# Substitutions in a minibinder against an antibiotic biosynthesis monooxygenase

The target is an antibiotic biosynthesis monooxygenase from Pseudomonadota.

Target sequence: MIGRREMLAWMGAATLSGCMTMRGAEVMEEILAYGIIGQMKVAAGKRDELIAILAAGTRDMPGNISYTISKDQSDENAIWITEYWESKEAHAASLQLVSVQAAIGKGRPMIEGFGHRFEVTPVAGL

Starting binder sequence: MTFLEEMDSETKRLWRLVKAEEFDKAAALAAELLELLEEYIREKEAEAAREGATPEVRRQIREGKSLHYQVLIIRDIGKVDKKKAQQ

Co-folded model of the target and the binder:
Amino acid sequence: MIGRREMLAWMGAATLSGCMTMRGAEVMEEILAYGIIGQMKVAAGKRDELIAILAAGTRDMPGNISYTISKDQSDENAIWITEYWESKEAHAASLQLVSVQAAIGKGRPMIEGFGHRFEVTPVAGL
Amino acid sequence: MTFLEEMDSETKRLWRLVKAEEFDKAAALAAELLELLEEYIREKEAEAAREGATPEVRRQIREGKSLHYQVLIIRDIGKVDKKKAQQ
């Protein structure tokens, strides 16, 4: 039975529900998922090709929750990659995957550099 | 030039070393940059804890961590590329 979700619905009736409502938030805080939001700078004219290479090399990675590649709307030579992983260790292990290594090797000449890159803890919306 | 501007410049140089297949130089630079960035981040987090996290201190921590992570990823790419170049 779904005890924690039922418990959150139940807590709405209590005068101290603000305190008890935090049980759902505490459960979410125990999720040790790991996120990366990063920018990659791409050689002029190579953005679509690099996206295709990276997308092909990052399918079905163990421990990956999602891997989303987006075009920067203001910089035609930039992409954003938003990654969610079950753990930081799963992300680190992905660099040893043959598919990921092949994508890095094929894509490297098209990568001009790296921009902003942030580690995040996803706590909702996964 | 600020510390973060200098670290950004050095991170770009690190990527150029990897692209040029200067892997031993890249590994050495990455290790140095990681030490410098980790010390900077510790100092700024301690400042935030003592005096409160002003918007500027928050920005400094965020940018320091961004560069730290960029160096980590470039270092790891360099290790993978070094292995492939050696086979």

All structures and binding outcomes here are computed rather than measured.

## The target strand around Phe118

The first design combines K19F and Y69E. Binder Lys19 forms a salt bridge with target Glu112 and a hydrogen bond to the Ile111 backbone, while binder Tyr69 rests against target Arg117 and Glu119. In silico, the pair should sharply lower affinity, so the starting sequence remains the working design. No reliable pose emerges. Losing the salt bridge and placing a carboxylate near target Glu119 could each contribute.

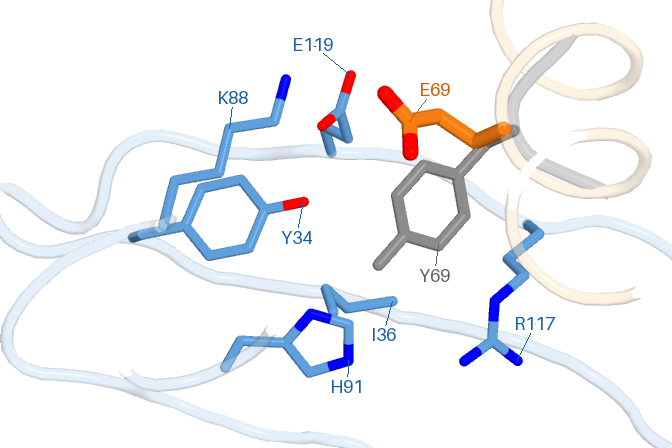
Y69E overlaid on the earlier pose, with the old side chain gray, the new one orange and target residues, including Arg117 and Glu119, blue. The close-ups each come from a single predicted structure, whose polar contacts are dashed; the discussion ignores those that don't recur across predictions.

R62F replaces a binder arginine that lies against target Phe118. The substitution strongly favors predicted binding and enters the working design. Phe62 keeps that partner, while binder Tyr69 and Ile73 gain contacts with target Phe118 and Phe114, respectively. An aromatic ring probably suits Phe118 better than a flexible, charged chain does.

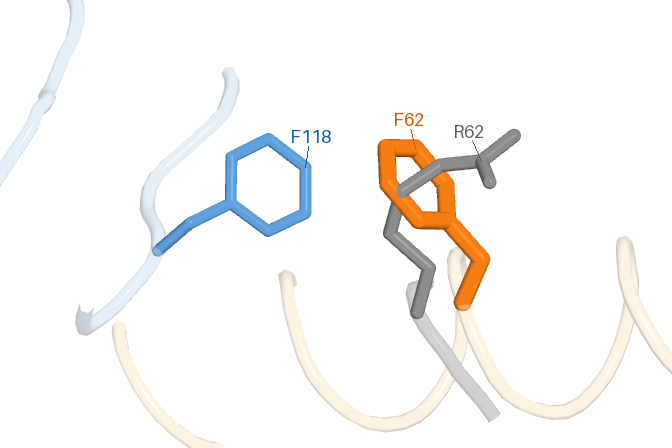
R62F beside target Phe118.

K83I alters a lysine in the binder's third helix that has no stable target contact. We would expect binding on par with the working design, which is retained. The isoleucine likewise finds no partner, although neighboring Lys84 settles against target Gln101.

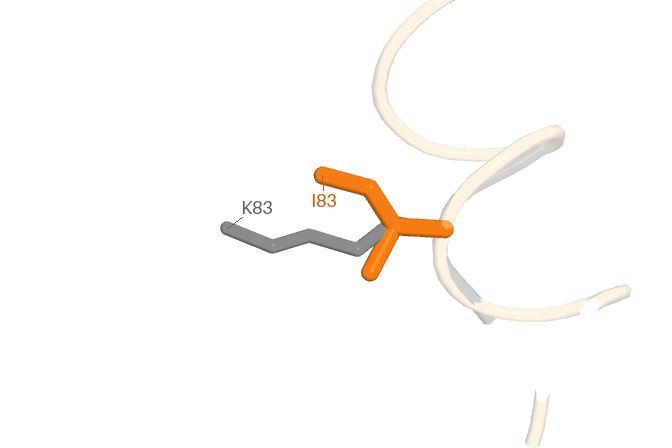
K83I, with no target residue near enough to show.

## The surface from target Arg108 to Phe118

Q70H replaces a glutamine that lies across target Phe114 and Gly115 and hydrogen-bonds to the Gly115 backbone. On this prediction, binding would be much weaker. The complex cannot be modelled with confidence, perhaps because a rigid imidazole fits poorly so close to the strand.

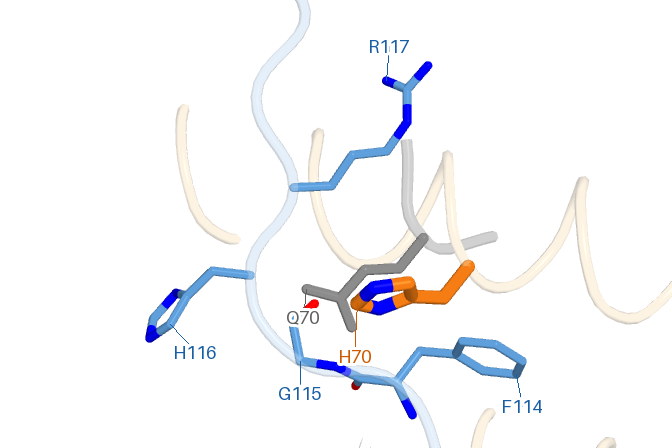
Q70H with target Phe114, Gly115, His116 and Arg117.

W15H and V80W come together. Binder Trp15, on the first helix, touches target Arg108 and Ile111 through Phe114 and hydrogen-bonds to the Ile111 backbone; binder Val80 touches target Gln101. Predicted binding worsens greatly, and the pose is uncertain. Either lost indole surface at position 15 or crowding at position 80 could be responsible.

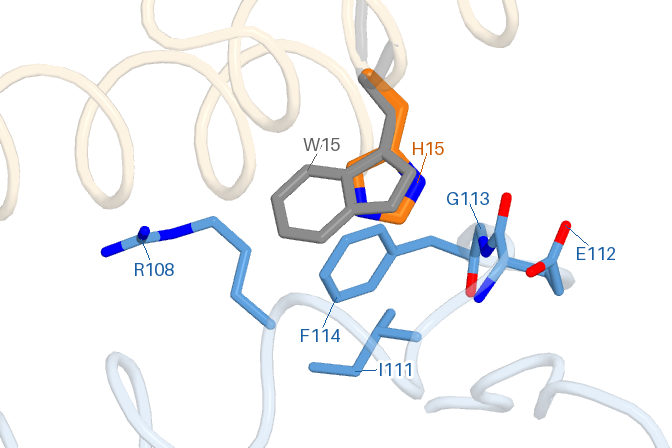
W15H overlaid on the earlier pose, near target Arg108, Ile111 and Phe114.

F62L and S66H alter two residues touching target Phe118, of which the serine also hydrogen-bonds to the backbone of target Arg117. The combination is predicted to hurt binding severely and yields no dependable pose. Leucine gives up the aromatic pairing and histidine may be too bulky, but their effects cannot be separated.

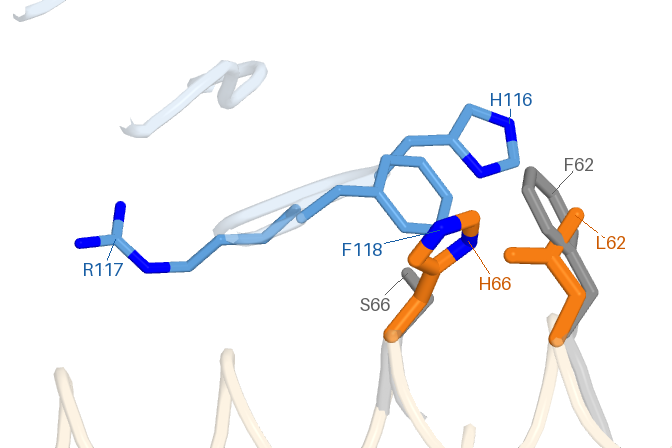
S66H and F62L overlaid on the earlier pose, beside target His116, Arg117 and Phe118.

W15M changes only the tryptophan that spans target Arg108 to Phe114. In silico, it should lower affinity substantially, and the binder again lacks a reliable placement. Methionine is hydrophobic, so the position probably needs something more specific, such as the indole's broad face or its hydrogen-bond donor.

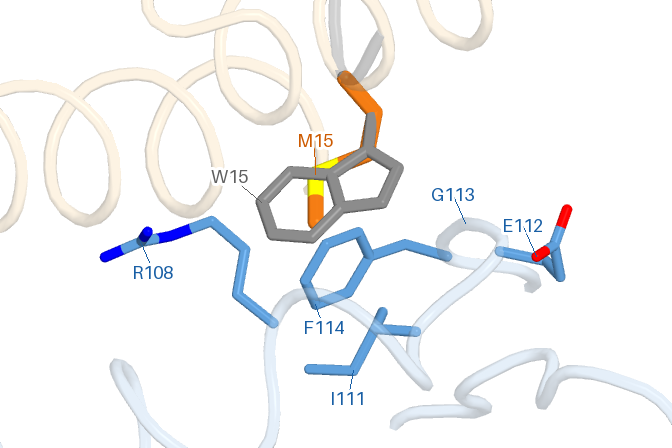
W15M overlaid on the earlier pose, near target Arg108, Ile111 and Phe114.

F62V exchanges the ring facing target Phe118 for a short, branched side chain. We would expect weaker binding than the working design's, so Phe62 stays. Valine only grazes Phe118, apparently lacking the reach to cover it.

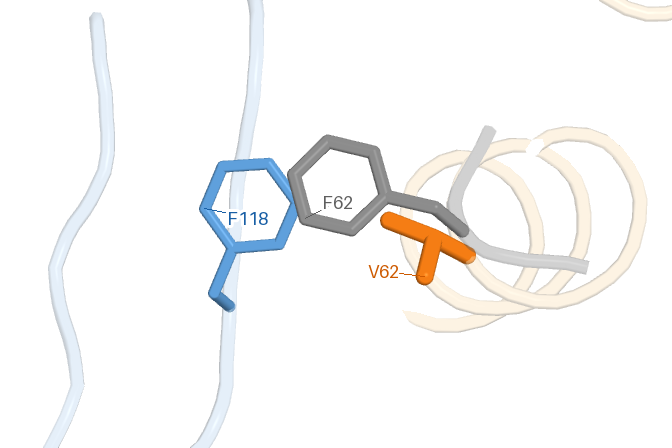
F62V beside target Phe118.

## The target helices and the Arg117 flank

K84L replaces a lysine that only brushes target Gln101 and Ala102. On this prediction, binding would be stronger, and the substitution is carried forward. Leu84 sits against Gln101, suggesting that a compact nonpolar group settles on this helix more readily than a mobile lysine.

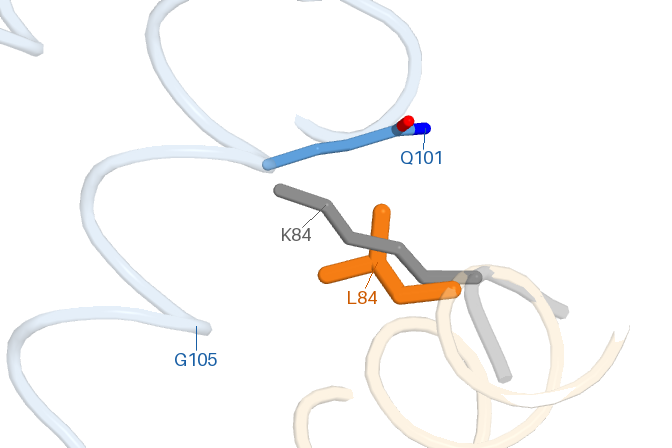
K84L near target Gln101 and Gly105, with the old binder overlaid on the new pose.

K19I is paired with I73D. Binder Lys19 hydrogen-bonds with target Arg108 and Ile111 and forms a salt bridge with Glu112, while binder Ile73 contacts target Phe114 and Arg117. Computed binding worsens markedly. Ile19 merely leans on Arg108, and Asp73 gains a salt bridge to Arg117 but leaves Phe114. The new charge pair seems unable to repay the combined losses.

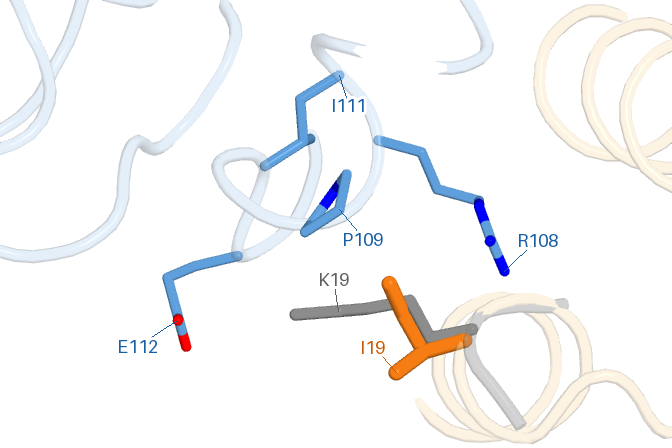
K19I with target Arg108, Pro109, Ile111 and Glu112.

I73V trims one carbon from the side chain touching target Phe114 and Arg117. The change is predicted to hurt binding and is not kept. Both contacts persist, and binder Tyr69 even gains a hydrogen bond to target Glu119, so the contacts do not explain the decline; looser packing is one possibility.

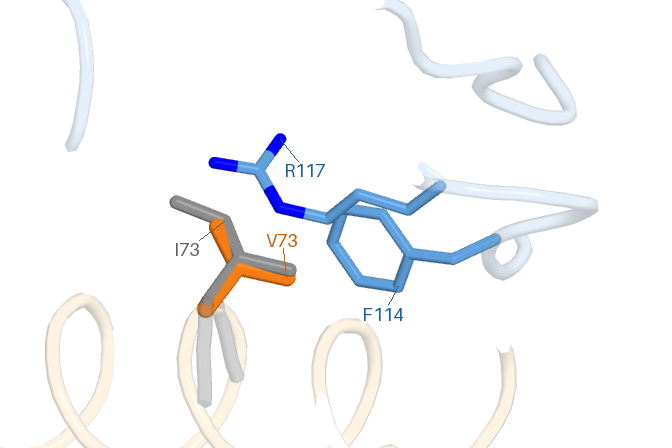
I73V with target Phe114 and Arg117.

E39F and Y69W alter a second-helix glutamate with no lasting target contact and the tyrosine lying over target Arg117, Phe118 and Glu119. In silico, they should greatly lower affinity. Binder Phe39 finds no partner, and Trp69 keeps Arg117 and Glu119 but loses Phe118. The larger ring may fit poorly, though an indirect effect of E39F is also possible.

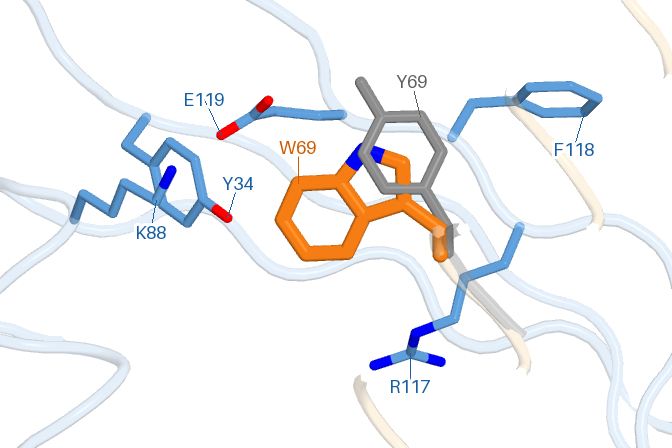
Y69W among target residues including Arg117, Phe118 and Glu119.

F62W enlarges the ring against target Phe118. It has an essentially neutral influence on predicted binding, and Phe62 is retained. Tryptophan reaches target His116 as well as Phe118, but a phenyl ring apparently already supplies most of the benefit.

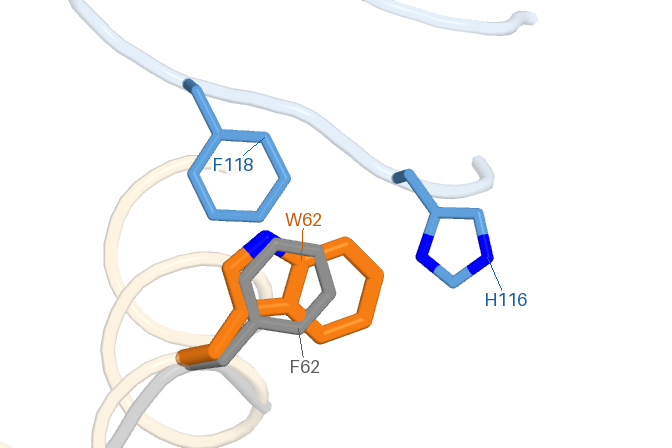
F62W beside target His116 and Phe118.

D76A shortens an aspartate that rests on target Leu95. We would expect far weaker binding than the working design's. Alanine scarcely reaches Leu95, while binder Ser66 and Tyr69 gain hydrogen bonds to target His116 and Glu119, respectively. Lost packing may contribute, but the contacts hardly explain so large an effect.

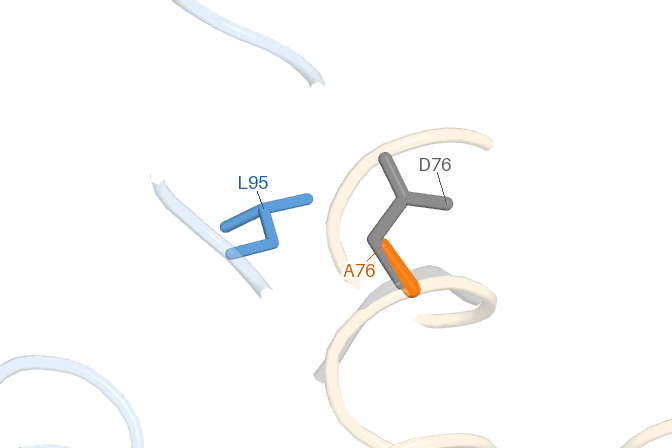
D76A beside target Leu95.

Y69G and K83I remove the ring covering target Arg117 through Glu119 and replace a lysine that now skims target Gln96 and Gln101. Predicted binding improves greatly, and both substitutions join the working design. The Gly69 backbone hydrogen-bonds to target Arg117, whereas Ile83 only grazes Gln101. Binder Trp15 gains a hydrogen bond to the target Glu112 backbone, and binder Phe62 and Lys65 gain contacts with target His116 and Phe118, respectively. Binder Lys19 loses its bonds to target Ile111 and Glu112. Because K83I alone is neutral in an earlier background, glycine is the likelier cause, perhaps letting the helix sit closer to the strand.

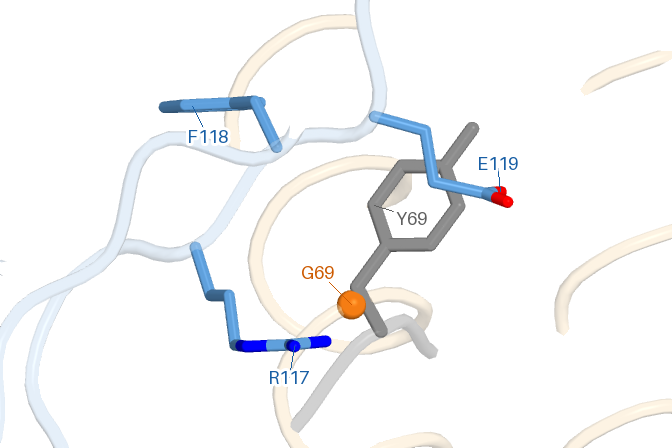
Y69G with target Arg117, Phe118 and Glu119.

## Around target Phe114 and the binder's second helix

W15Y and G69R alter the tryptophan contacting target Arg108, Ile111, Glu112 and Phe114 and the glycine bonded to target Arg117. On this prediction, binding would be much weaker. No trustworthy pose results. Tyrosine may not replace the indole, and arginine may crowd or repel Arg117, but neither effect is isolated.

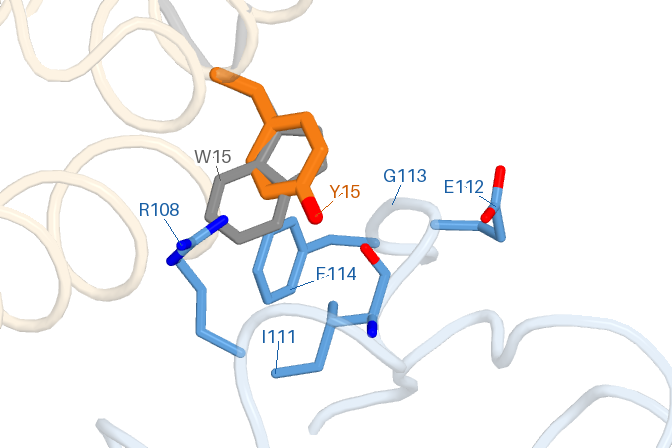
W15Y overlaid on the earlier pose, near target Arg108, Ile111 and Phe114.

Q70I replaces the glutamine that touches target Phe114 and hydrogen-bonds to the Gly115 backbone. Modelled binding holds, and the working design keeps Gln70. Isoleucine retains only Phe114, and binder Ser66 loses its packing against target His116. The Gly115 hydrogen bond thus seems dispensable here, suggesting that histidine's earlier penalty reflects poor fit, although the backgrounds differ.

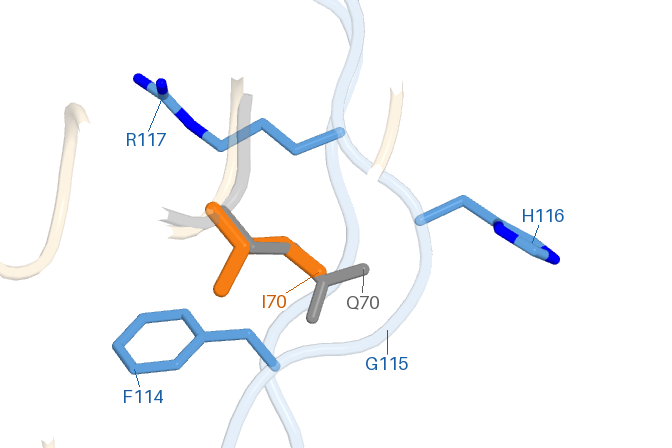
Q70I with target Phe114, Gly115, His116 and Arg117.

A28K adds a charge at a second-helix position with no persistent target contact. The change is predicted to be neutral and is not adopted. Lysine also makes no lasting contact, which probably explains the result.

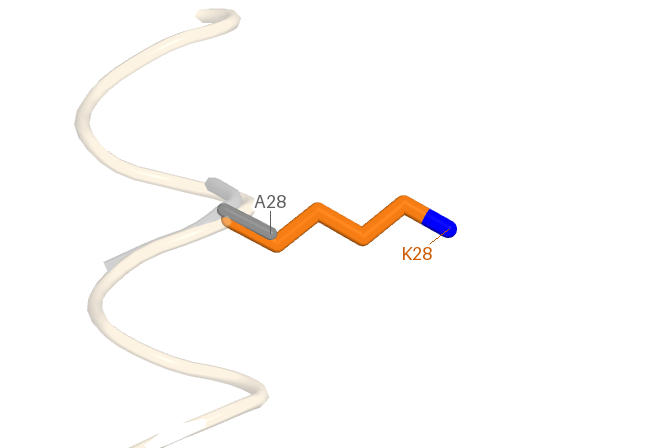
A28K, with no target residue near enough to show.

## The interface as a whole

The best design carries R62F, Y69G, K83I and K84L. Its interface is confidently modelled, and its predicted binding is far stronger than that of the starting design.

Final binder sequence: MTFLEEMDSETKRLWRLVKAEEFDKAAALAAELLELLEEYIREKEAEAAREGATPEVRRQIFEGKSLHGQVLIIRDIGKVDKILAQQ

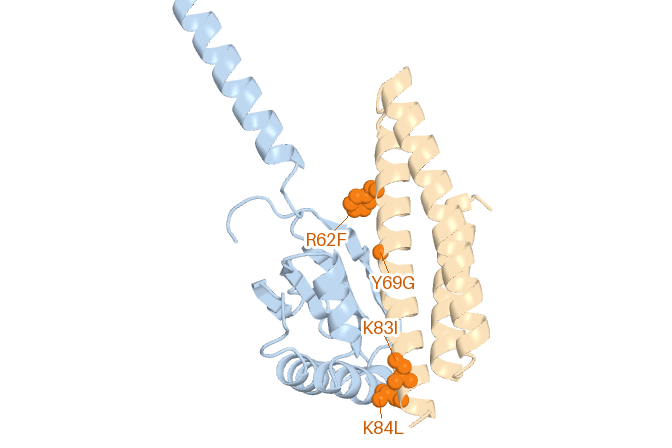
The final complex, with the target pale blue, the binder pale orange and side chains that differ from the start as orange spheres.

The predictions favor two aromatic anchors on the binder: tryptophan at position 15 against target Arg108, Ile111 and Phe114, and phenylalanine or tryptophan at 62 against target Phe118. Between them, they favor isoleucine at 73 and apparently glycine at 69, accept glutamine or isoleucine at 70, and retain a small, hydrogen-bonding serine at 66. Along the target helices, they prefer aspartate at 76 against Leu95 and leucine at 84 against Gln101. The tested changes at binder positions 28 and 83 matter little on their own.

They disfavor methionine at 15, histidine at 70 and shortened side chains at 62, 73 or 76. Bulky residues at 66, 69 and 80 also look unfavorable, though that evidence comes only from paired substitutions.